# Sequential substitutions in a 71-residue minibinder against a RimI-like acetylase

The target was the ribosomal protein S18 acetylase RimI-like enzyme from the Terrabacteria group.

Target sequence: MTTPEASPSTNPSQRPATPADDSTVFAIDVEHFDSPDAQRLRAAQRLEIDRAYGGDTEPGDKPTAESIAVFFVARDEDGTPLACGGLRVVQDGITEIKRMYVRPESRGSGVAAAMLRRLEEAAIDLGSPALVLETGNEQKRAIGFYEREGFSRIANFGPYVGAPLSICYSKVL

Starting design of the binder: MMTREEAREAAKRFIRRGDREMAKKFAKGEVTLEEVLESLPSDLIRQAFLQLVESNGLEFVLDAVKEELSK

The two are predicted to dock like this:
């Protein structure tokens, strides 16, 4: 990386235009929970989580194509899957985020925030008064992300009540 | 943290989805926050509304409720 290093303001007469917004080069679309790409992304997530916790410690029933209300996959311009996330309905029409995952090479690209915005829009369209989620108590990066995005800690709900590794969050919609 | 605009819209949507008569009493000061919370159908919904109030302040939420009810 010796030649394309941006010159630190060495030519002030050719200052680039100031960007007005976040630039993203991906698209987020509804996709079947069991599409080949969705299955691969969900499998990658499971491997990462299982390695972190020494096995499958997820409380409660796992989401299925039948229990998921909507599922999304984000892809780059070449069609490469970058991220996924879905919603299932829990009590009183409230929706829970399930299988929110960003491939390691796509982290920091803005795709997680964009996926979350898409999930929020979908939850509003479903009539959900809030989004809820569970994450592992040692998942500091995920915790930081959700807090920055407006989620607040809540008492554990549903299958997570009494689950020692689980912490739960909500965001009013 | 939610922006103030997001919080205002969330409060308004909450009113549109909920018990409008309870919302009117709340706006008029005829019921307490505790009474509103007890009227909600589940712990998750109660926690969501309480967090909206705690994060933004009761006066802010009441202003949004009053604005929505004026439509």

No assay was run: every structure, and every effect on binding described here, was computed by a model.

1. Three substitutions, A10→T, S42→I and F49→M, were made together in the starting design, which served as the first working design. The result was predicted to impair binding severely, and the starting design was kept. In it, binder A10, on helix 1, packed against target V172 and L173. Binder S42, in a loop, hydrogen-bonded to target D92, and binder F49, on helix 4, lay only at the edge of V172. With the substitutions in place, the model no longer positioned the binder reliably, so no new contacts can be read. Isoleucine cannot make a side-chain hydrogen bond, which may have cost the contact with D92, but the three changes were not separated.

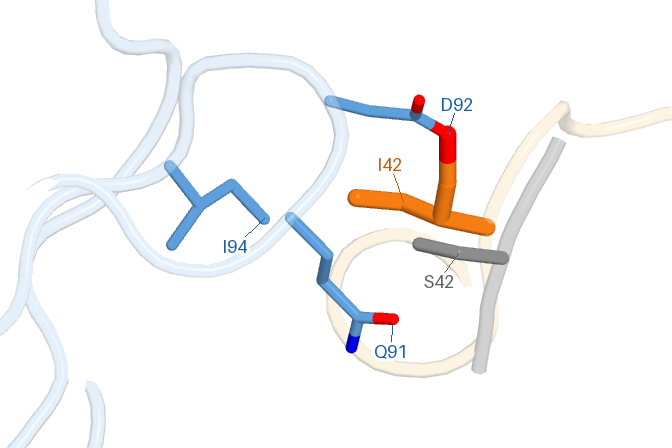
Close-up of S42→I near target residues Q91, D92 and I94, with the old side chain in gray, the new one in orange and the target in blue. Throughout, dashed lines are the polar contacts of just the one model drawn; the discussion ignores those that don't recur across predictions.

2. The next design carried A10→Y, S42→Y and L52→Y, again in the starting design. It underperformed the working design by a wide margin in silico and was dropped. Binder L52, on helix 4, had packed on target V172, while A10 and S42 had the contacts already described. Again the model gave no dependable placement. Three bulky tyrosines were introduced at once, and the one replacing the small A10 may have been too large for its place beside V172 and L173. The design does not show which of them did the damage.

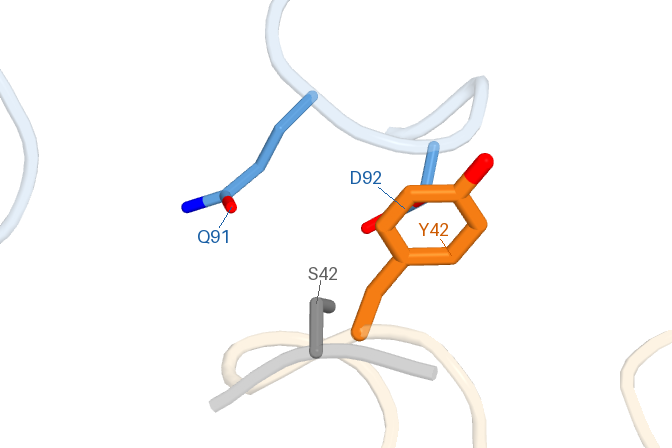
Close-up of S42→Y near target residues Q91 and D92, with the variant laid onto the earlier design's pose.

3. M2→I, A10→T and F49→Y were then combined in the starting design. Predicted binding was again much poorer, and the working design stayed as it was. M2, in the loop at the start of the binder, had only grazed target G150, K171 and V172, and F49 had only grazed V172. A10 was the one residue of the three with firm packing. Threonine puts a polar group where alanine had met V172 and L173, a plausible but unproven cause, since the placement was once more unreliable and the changes came together.

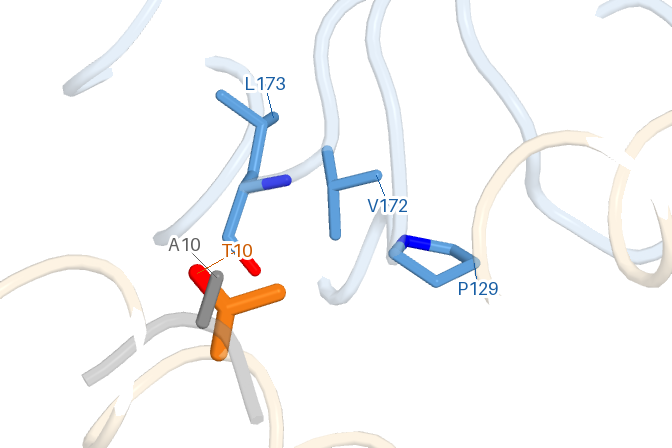
Close-up of A10→T near target residues P129, V172 and L173.

4. R17→Y, L40→M and I45→L were introduced together into the starting design. This design outperformed it by a wide margin in silico and became the working design. Binder R17, on helix 1, had used its side chain to hydrogen-bond to the backbone of target G127, S128 and L173, and had packed on P129. Y17 gave up those hydrogen bonds and packed on D92, G93 and P129 instead. L45, on helix 4, kept the contacts of I45 with D92, I94 and P129, and position 40 touched nothing steadily in either form. Elsewhere, binder R13 gained packing on G127 and P129, while A10 lost its contacts with V172 and L173. The aromatic ring at 17 probably suited this loop surface, though the gain belongs to the set of three.

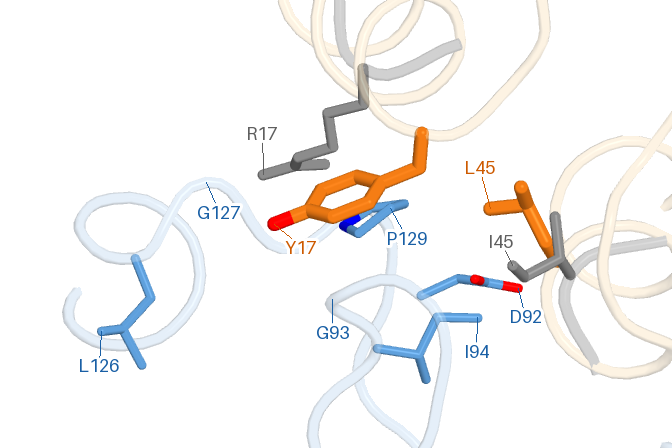
Close-up of R17→Y and I45→L near target residues D92, G93, I94, L126, G127 and P129, with the old binder laid onto the new pose.

5. Y17→N, P41→H and Q51→N were made in the new working design. Binding was predicted to be far weaker, and the design was not carried forward. N17 merely brushed target G127, where Y17 had packed on D92, G93 and P129. H41, in the loop before helix 4, had only marginal contact with D92, on which P41 had packed. On helix 4, Q51 had hydrogen-bonded to S170, including its backbone, and packed on V172; the shorter N51 packed on S152 instead. R13 also lost its packing on G127 and P129. Asparagine is smaller than tyrosine and has no ring, which may explain much of the lost contact at 17, but all three positions were weakened together.

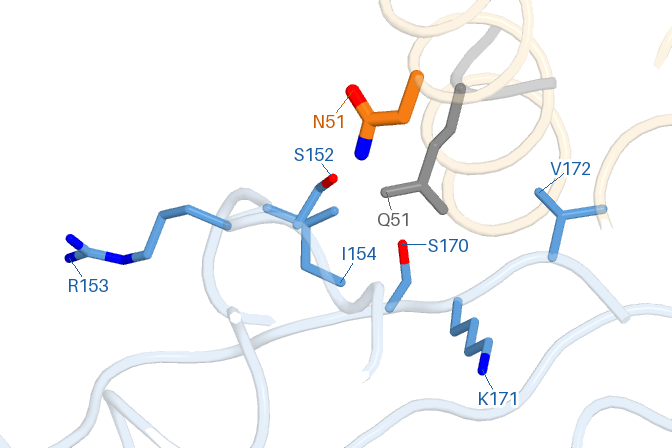
Close-up of Q51→N near target residues S152, R153, I154, S170, K171 and V172.

6. R4→K, L52→F and L58→E were combined in the working design. The prediction was essentially unchanged, and the working design was retained. F52 packed on target V172 just as L52 had. Positions 4, on helix 1, and 58, on helix 5, had no steady target contact before or after. Some contacts moved elsewhere: M2 gained packing on K171 and A10 on V172, while R13 lost G127 and P129 and Y17 lost D92. Phenylalanine is also hydrophobic, which probably let it replace leucine against V172.

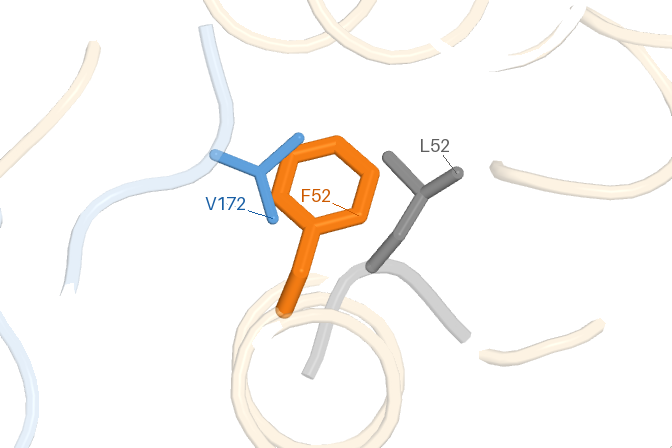
Close-up of L52→F near target residue V172.

7. M2→T, L44→I and L45→A were made together in the working design. The combination was predicted to impair binding, though less drastically than some earlier sets, and was set aside. T2 lost the packing of M2 on target V172. On helix 4, I44 kept the contacts of L44 with I94 and F157 and also packed on Q91 and V132. A45 barely reached I94, whereas L45 had packed on D92, I94 and P129. Y17 gained a side-chain hydrogen bond to the backbone of D92 but lost its packing on D92 and G93. Alanine is probably too small to fill the place of leucine at 45, although the loss at M2 may have contributed.

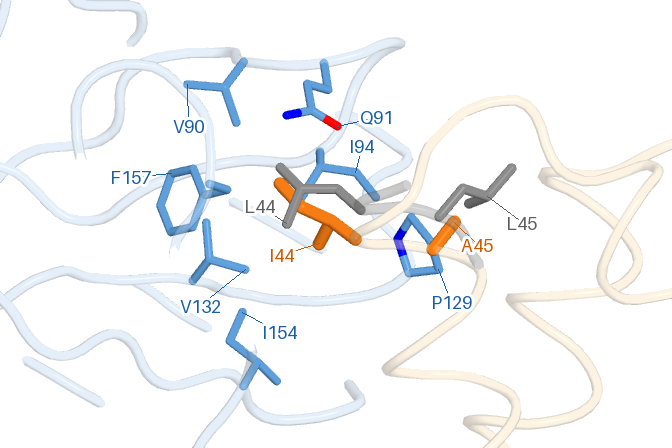
Close-up of L44→I and L45→A near target residues V90, Q91, I94, P129, V132, I154 and F157.

8. L44→A and L52→Y were paired in the working design. Computed binding fell sharply, and the pair was discarded. L44 had packed on target I94 and F157, and L52 on V172, but the variant had no trustworthy placement from which to read replacements. Alanine offers much less hydrophobic surface than leucine, a likely handicap beside I94 and F157. The tyrosine at 52 may also have mattered, and the pair does not divide the blame.

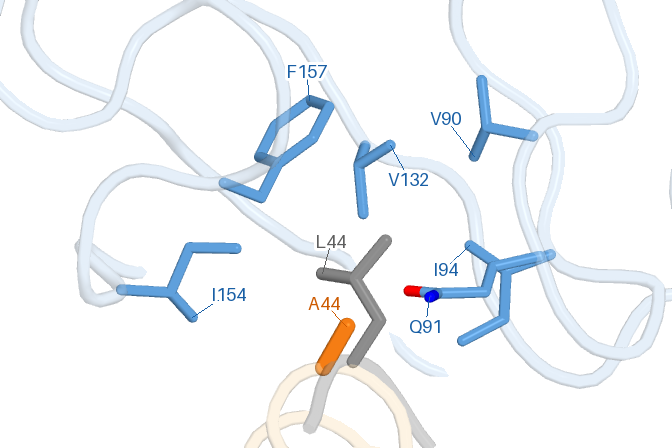
Close-up of L44→A near target residues V90, Q91, I94, V132, I154 and F157, with the variant laid onto the earlier design's pose.

9. F14→M and Q47→E were introduced together into the working design. They were predicted to impair binding greatly, so neither was kept. Binder F14, on helix 1, had packed on both target P129 and V172; M14 kept only V172. On helix 4, the side chain of Q47 had hydrogen-bonded to the backbone of A155, whereas E47 packed on I154 without that bond. R13 lost its packing on L173, and L45 lost D92. Methionine lacks the aromatic ring of phenylalanine, which may account for the lost contact with P129, but the change at 47 came with it.

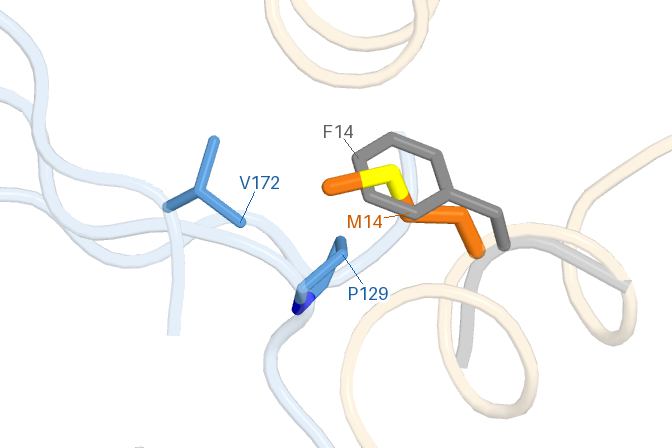
Close-up of F14→M near target residues P129 and V172.

10. S55→E, L62→I and D63→E were made in the working design. The set was predicted to improve binding, and all three substitutions were carried into a new working design. E55, near the end of helix 4, came just within reach of target S152, which S55 had not touched. Positions 62 and 63, on helix 5, had no steady contact in either form. The longer, charged side chain at 55 may have helped, but so slight a contact does not fully explain the gain.

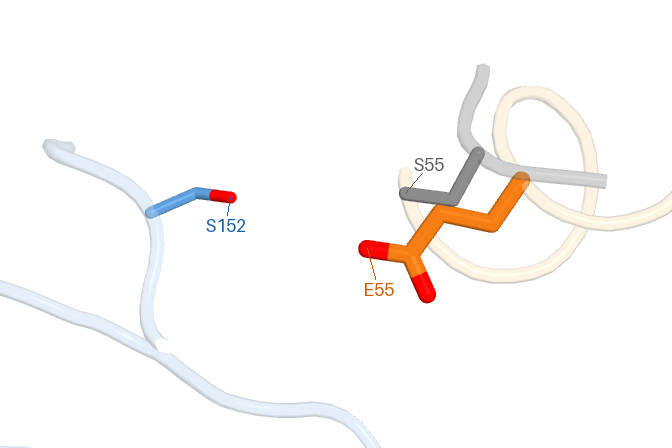
Close-up of S55→E near target residue S152.

11. P41→A and Q47→L were paired in the updated working design. The design underperformed it badly in silico and was rejected. P41 had packed on target D92, and A41 had no steady contact there. Q47 had lain at the edge of I154 and A155, and L47 touched neither steadily. L44 gained packing on Q91, which evidently did not compensate. Leucine cannot hydrogen-bond through its side chain, a possible drawback at 47, but the loss at 41 is an equally open explanation.

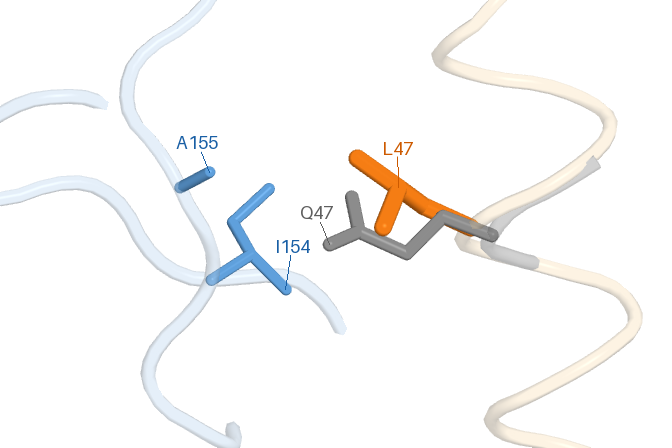
Close-up of Q47→L near target residues I154 and A155.

12. M2→V, R13→E and Y17→Q were combined in the working design. Predicted binding collapsed, and the working design was left unaltered. Binder R13, on helix 1, had packed on target G127, S128, P129 and L173, with side-chain hydrogen bonds to the backbone of S128 and L173. Y17 had covered D92, G93 and P129, while M2 had only skimmed V172 and L173. No reliable placement was obtained for the variant. Reversing the charge at 13 was probably harmful, but the loss of the aromatic ring at 17 coincided with it.

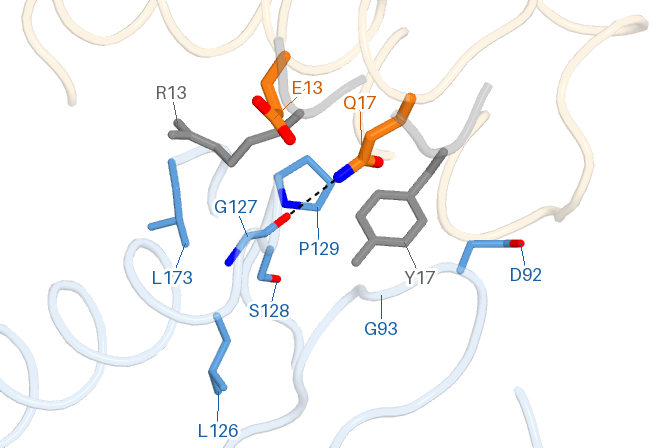
Close-up of R13→E and Y17→Q near target residues D92, G93, L126, G127, S128, P129 and L173.

13. M1→R and L52→F were introduced together into the working design. The pair was predicted to improve binding, and both substitutions were carried forward. F52 kept the packing on target V172 that L52 had provided, and position 1 had no steady contact before or after. The larger aromatic side chain may have covered V172 somewhat better, but the contacts do not account for the gain, and the share owed to M1→R is unknown.

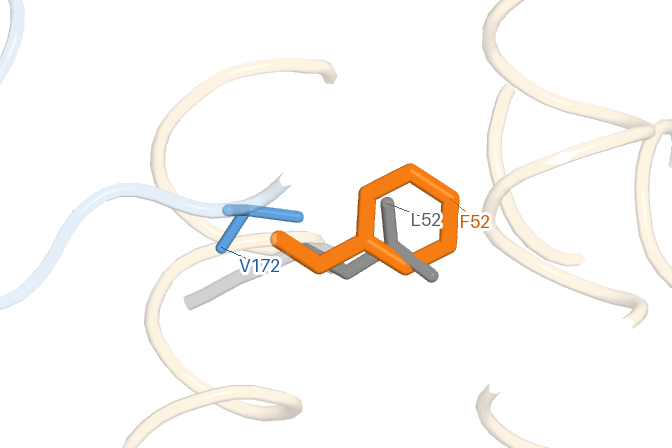
Close-up of L52→F near target residue V172.

14. M2→F and G18→S were made in this newest working design. The result was predicted to bind far less well and was not kept. F2 had no steady contact, whereas M2 had packed on target V172. Position 18, in the loop after helix 1, touched nothing in either form. Nearby, however, R13 lost its packing on G127 and S128 and its hydrogen bond to the backbone of S128, while R16 moved in to pack on P129 and bond to the backbone of L173. Serine is less flexible than glycine and may have disturbed this loop, though the two substitutions were not tested apart.

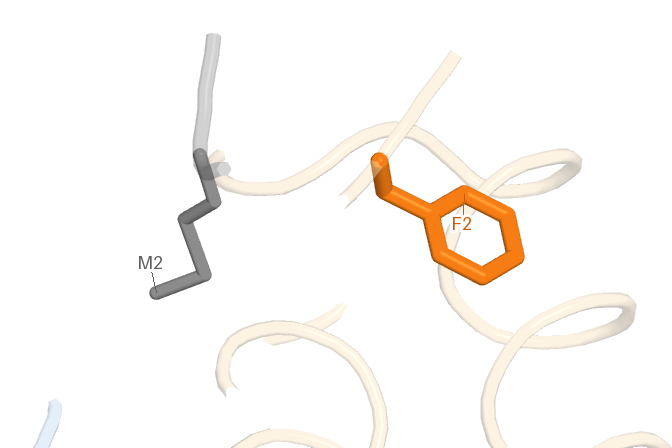
Close-up of M2→F, with the old binder laid onto the new pose and no target residue close enough to be drawn.

15. F14→M, L44→I and L45→D were combined in the working design. Binding was predicted to be far poorer, and the set was abandoned. F14 had packed on target P129 and V172, L44 on I94 and F157, and L45 on D92 and P129. The model could not settle the variant at the site. Aspartate at 45 puts a negative charge beside the negatively charged D92, a likely source of repulsion, although the other two changes may have added to the loss.

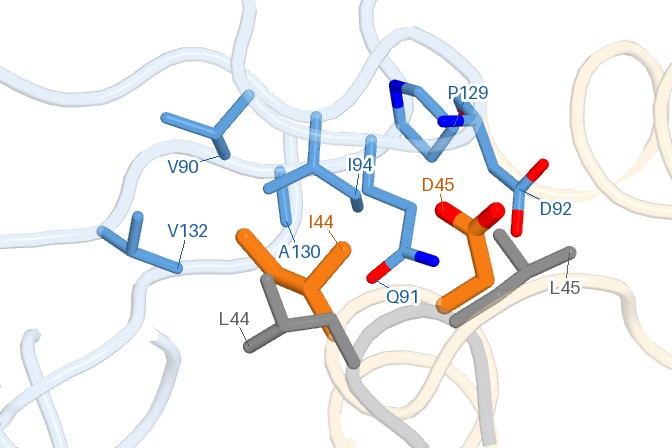
Close-up of L44→I and L45→D near target residues V90, Q91, D92, I94, P129, A130 and V132, with the variant laid onto the earlier design's pose.

16. M2→F and K24→E were paired in the working design. The prediction was practically level with it, and the pair was not adopted. F2 packed on target V172, as M2 had, and also on L173. Position 24, on helix 2, had no steady contact in either form. The larger hydrophobic side chain probably reached more of the surface, but that brought no predicted benefit.

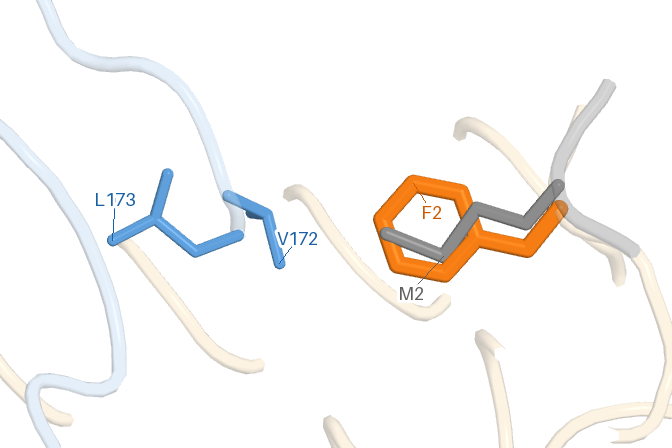
Close-up of M2→F near target residues V172 and L173.

17. M2→F was next combined with E68→I in the same working design. No meaningful difference was predicted, and the working design stood. F2 again packed on target V172 and L173, and position 68, on helix 5, lay away from the target before and after. The added contact with L173 was again not matched by a predicted gain.

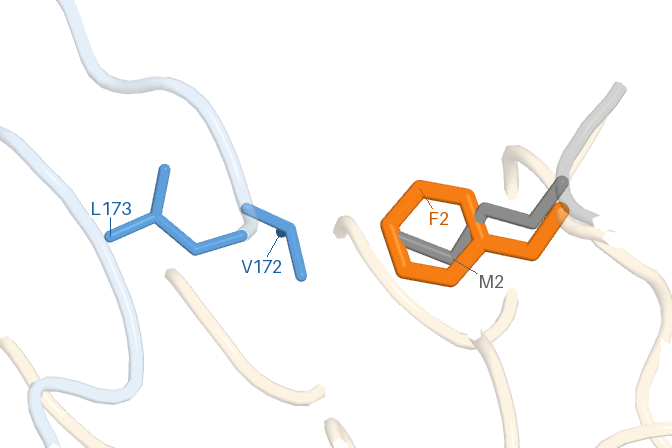
Close-up of M2→F near target residues V172 and L173, from the design that also carried E68→I.

18. M2→F, E21→K and K28→S were made together in the working design. Predicted binding was about the same, and none was carried forward. F2 packed on target V172 and L173 once more, while positions 21 and 28, both on helix 2, had no steady contact in either form. The changes of charge on helix 2 were therefore tolerated in this combination, as expected for side chains away from the interface.

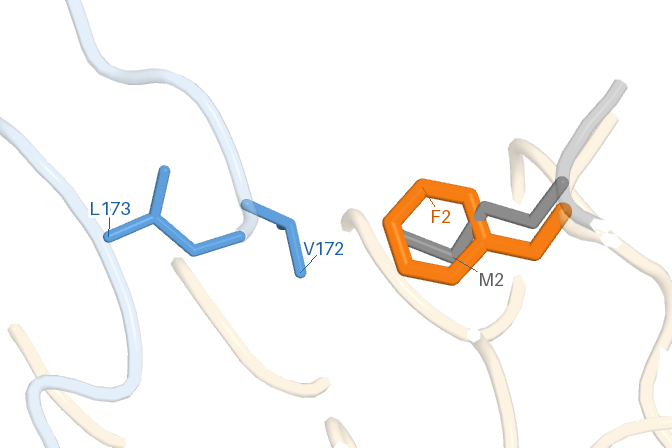
Close-up of M2→F near target residues V172 and L173, from the design that also carried E21→K and K28→S.

The best design overall was the one that added M1→R and L52→F. It also carried R17→Y, L40→M, I45→L, S55→E, L62→I and D63→E, and was predicted to bind far better than the starting design.

Final design of the binder: RMTREEAREAAKRFIRYGDREMAKKFAKGEVTLEEVLESMPSDLLRQAFLQFVEENGLEFVIEAVKEELSK

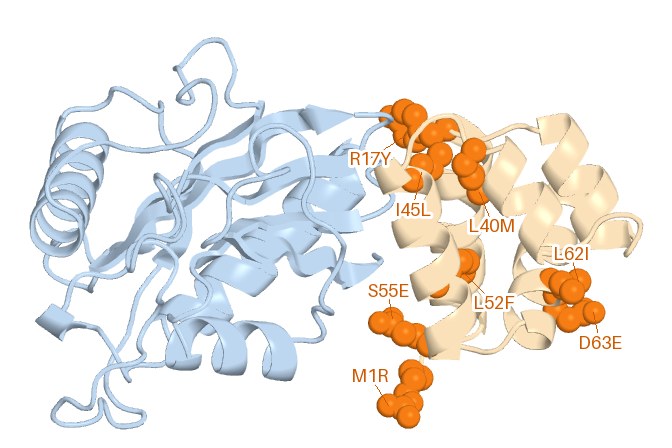
The whole final complex, with the target in pale blue, the binder in pale orange and the side chains that differ from the start as orange spheres.

## What this target wants from a binder

The predictions favored a binder that sets helix 1 and helix 4 against the target. On helix 1, they favored arginine at 13, whose side chain packed on target G127, S128, P129 and L173 and bonded to the backbone of S128 and L173. Phenylalanine at 14 covered P129 and V172, and tyrosine at 17 covered D92, G93 and P129. Glutamate at 13, methionine at 14, and asparagine or glutamine at 17 appeared only in designs predicted to be much worse, always with other changes.

On helix 4, the predictions favored leucine at 44, against I94 and F157, and at 45, against D92 and P129. Alanine at either position, or aspartate at 45, came with predicted losses; isoleucine at 44 kept its contacts in one losing set, so its own effect is unclear. Glutamine was favored at 47, near I154 and A155, and at 51, against S170 and V172. At 52, phenylalanine was tolerated in one design and part of a gain in another, while tyrosine occurred only in two poor combinations. Glutamate at 55 was part of a gain and bonded to S152 in the final model.

In the loop before helix 4, proline at 41 and serine at 42 both met D92, and every set that replaced either was predicted to be much worse. Position 2 accepted phenylalanine without a clear benefit, and glycine at 18 is best kept until serine is tested there alone.

The predictions therefore advise against shrinking the hydrophobic contacts, placing negative charge beside D92, or reversing the charge at 13. Because most substitutions were made in groups, these are preferences to test one at a time.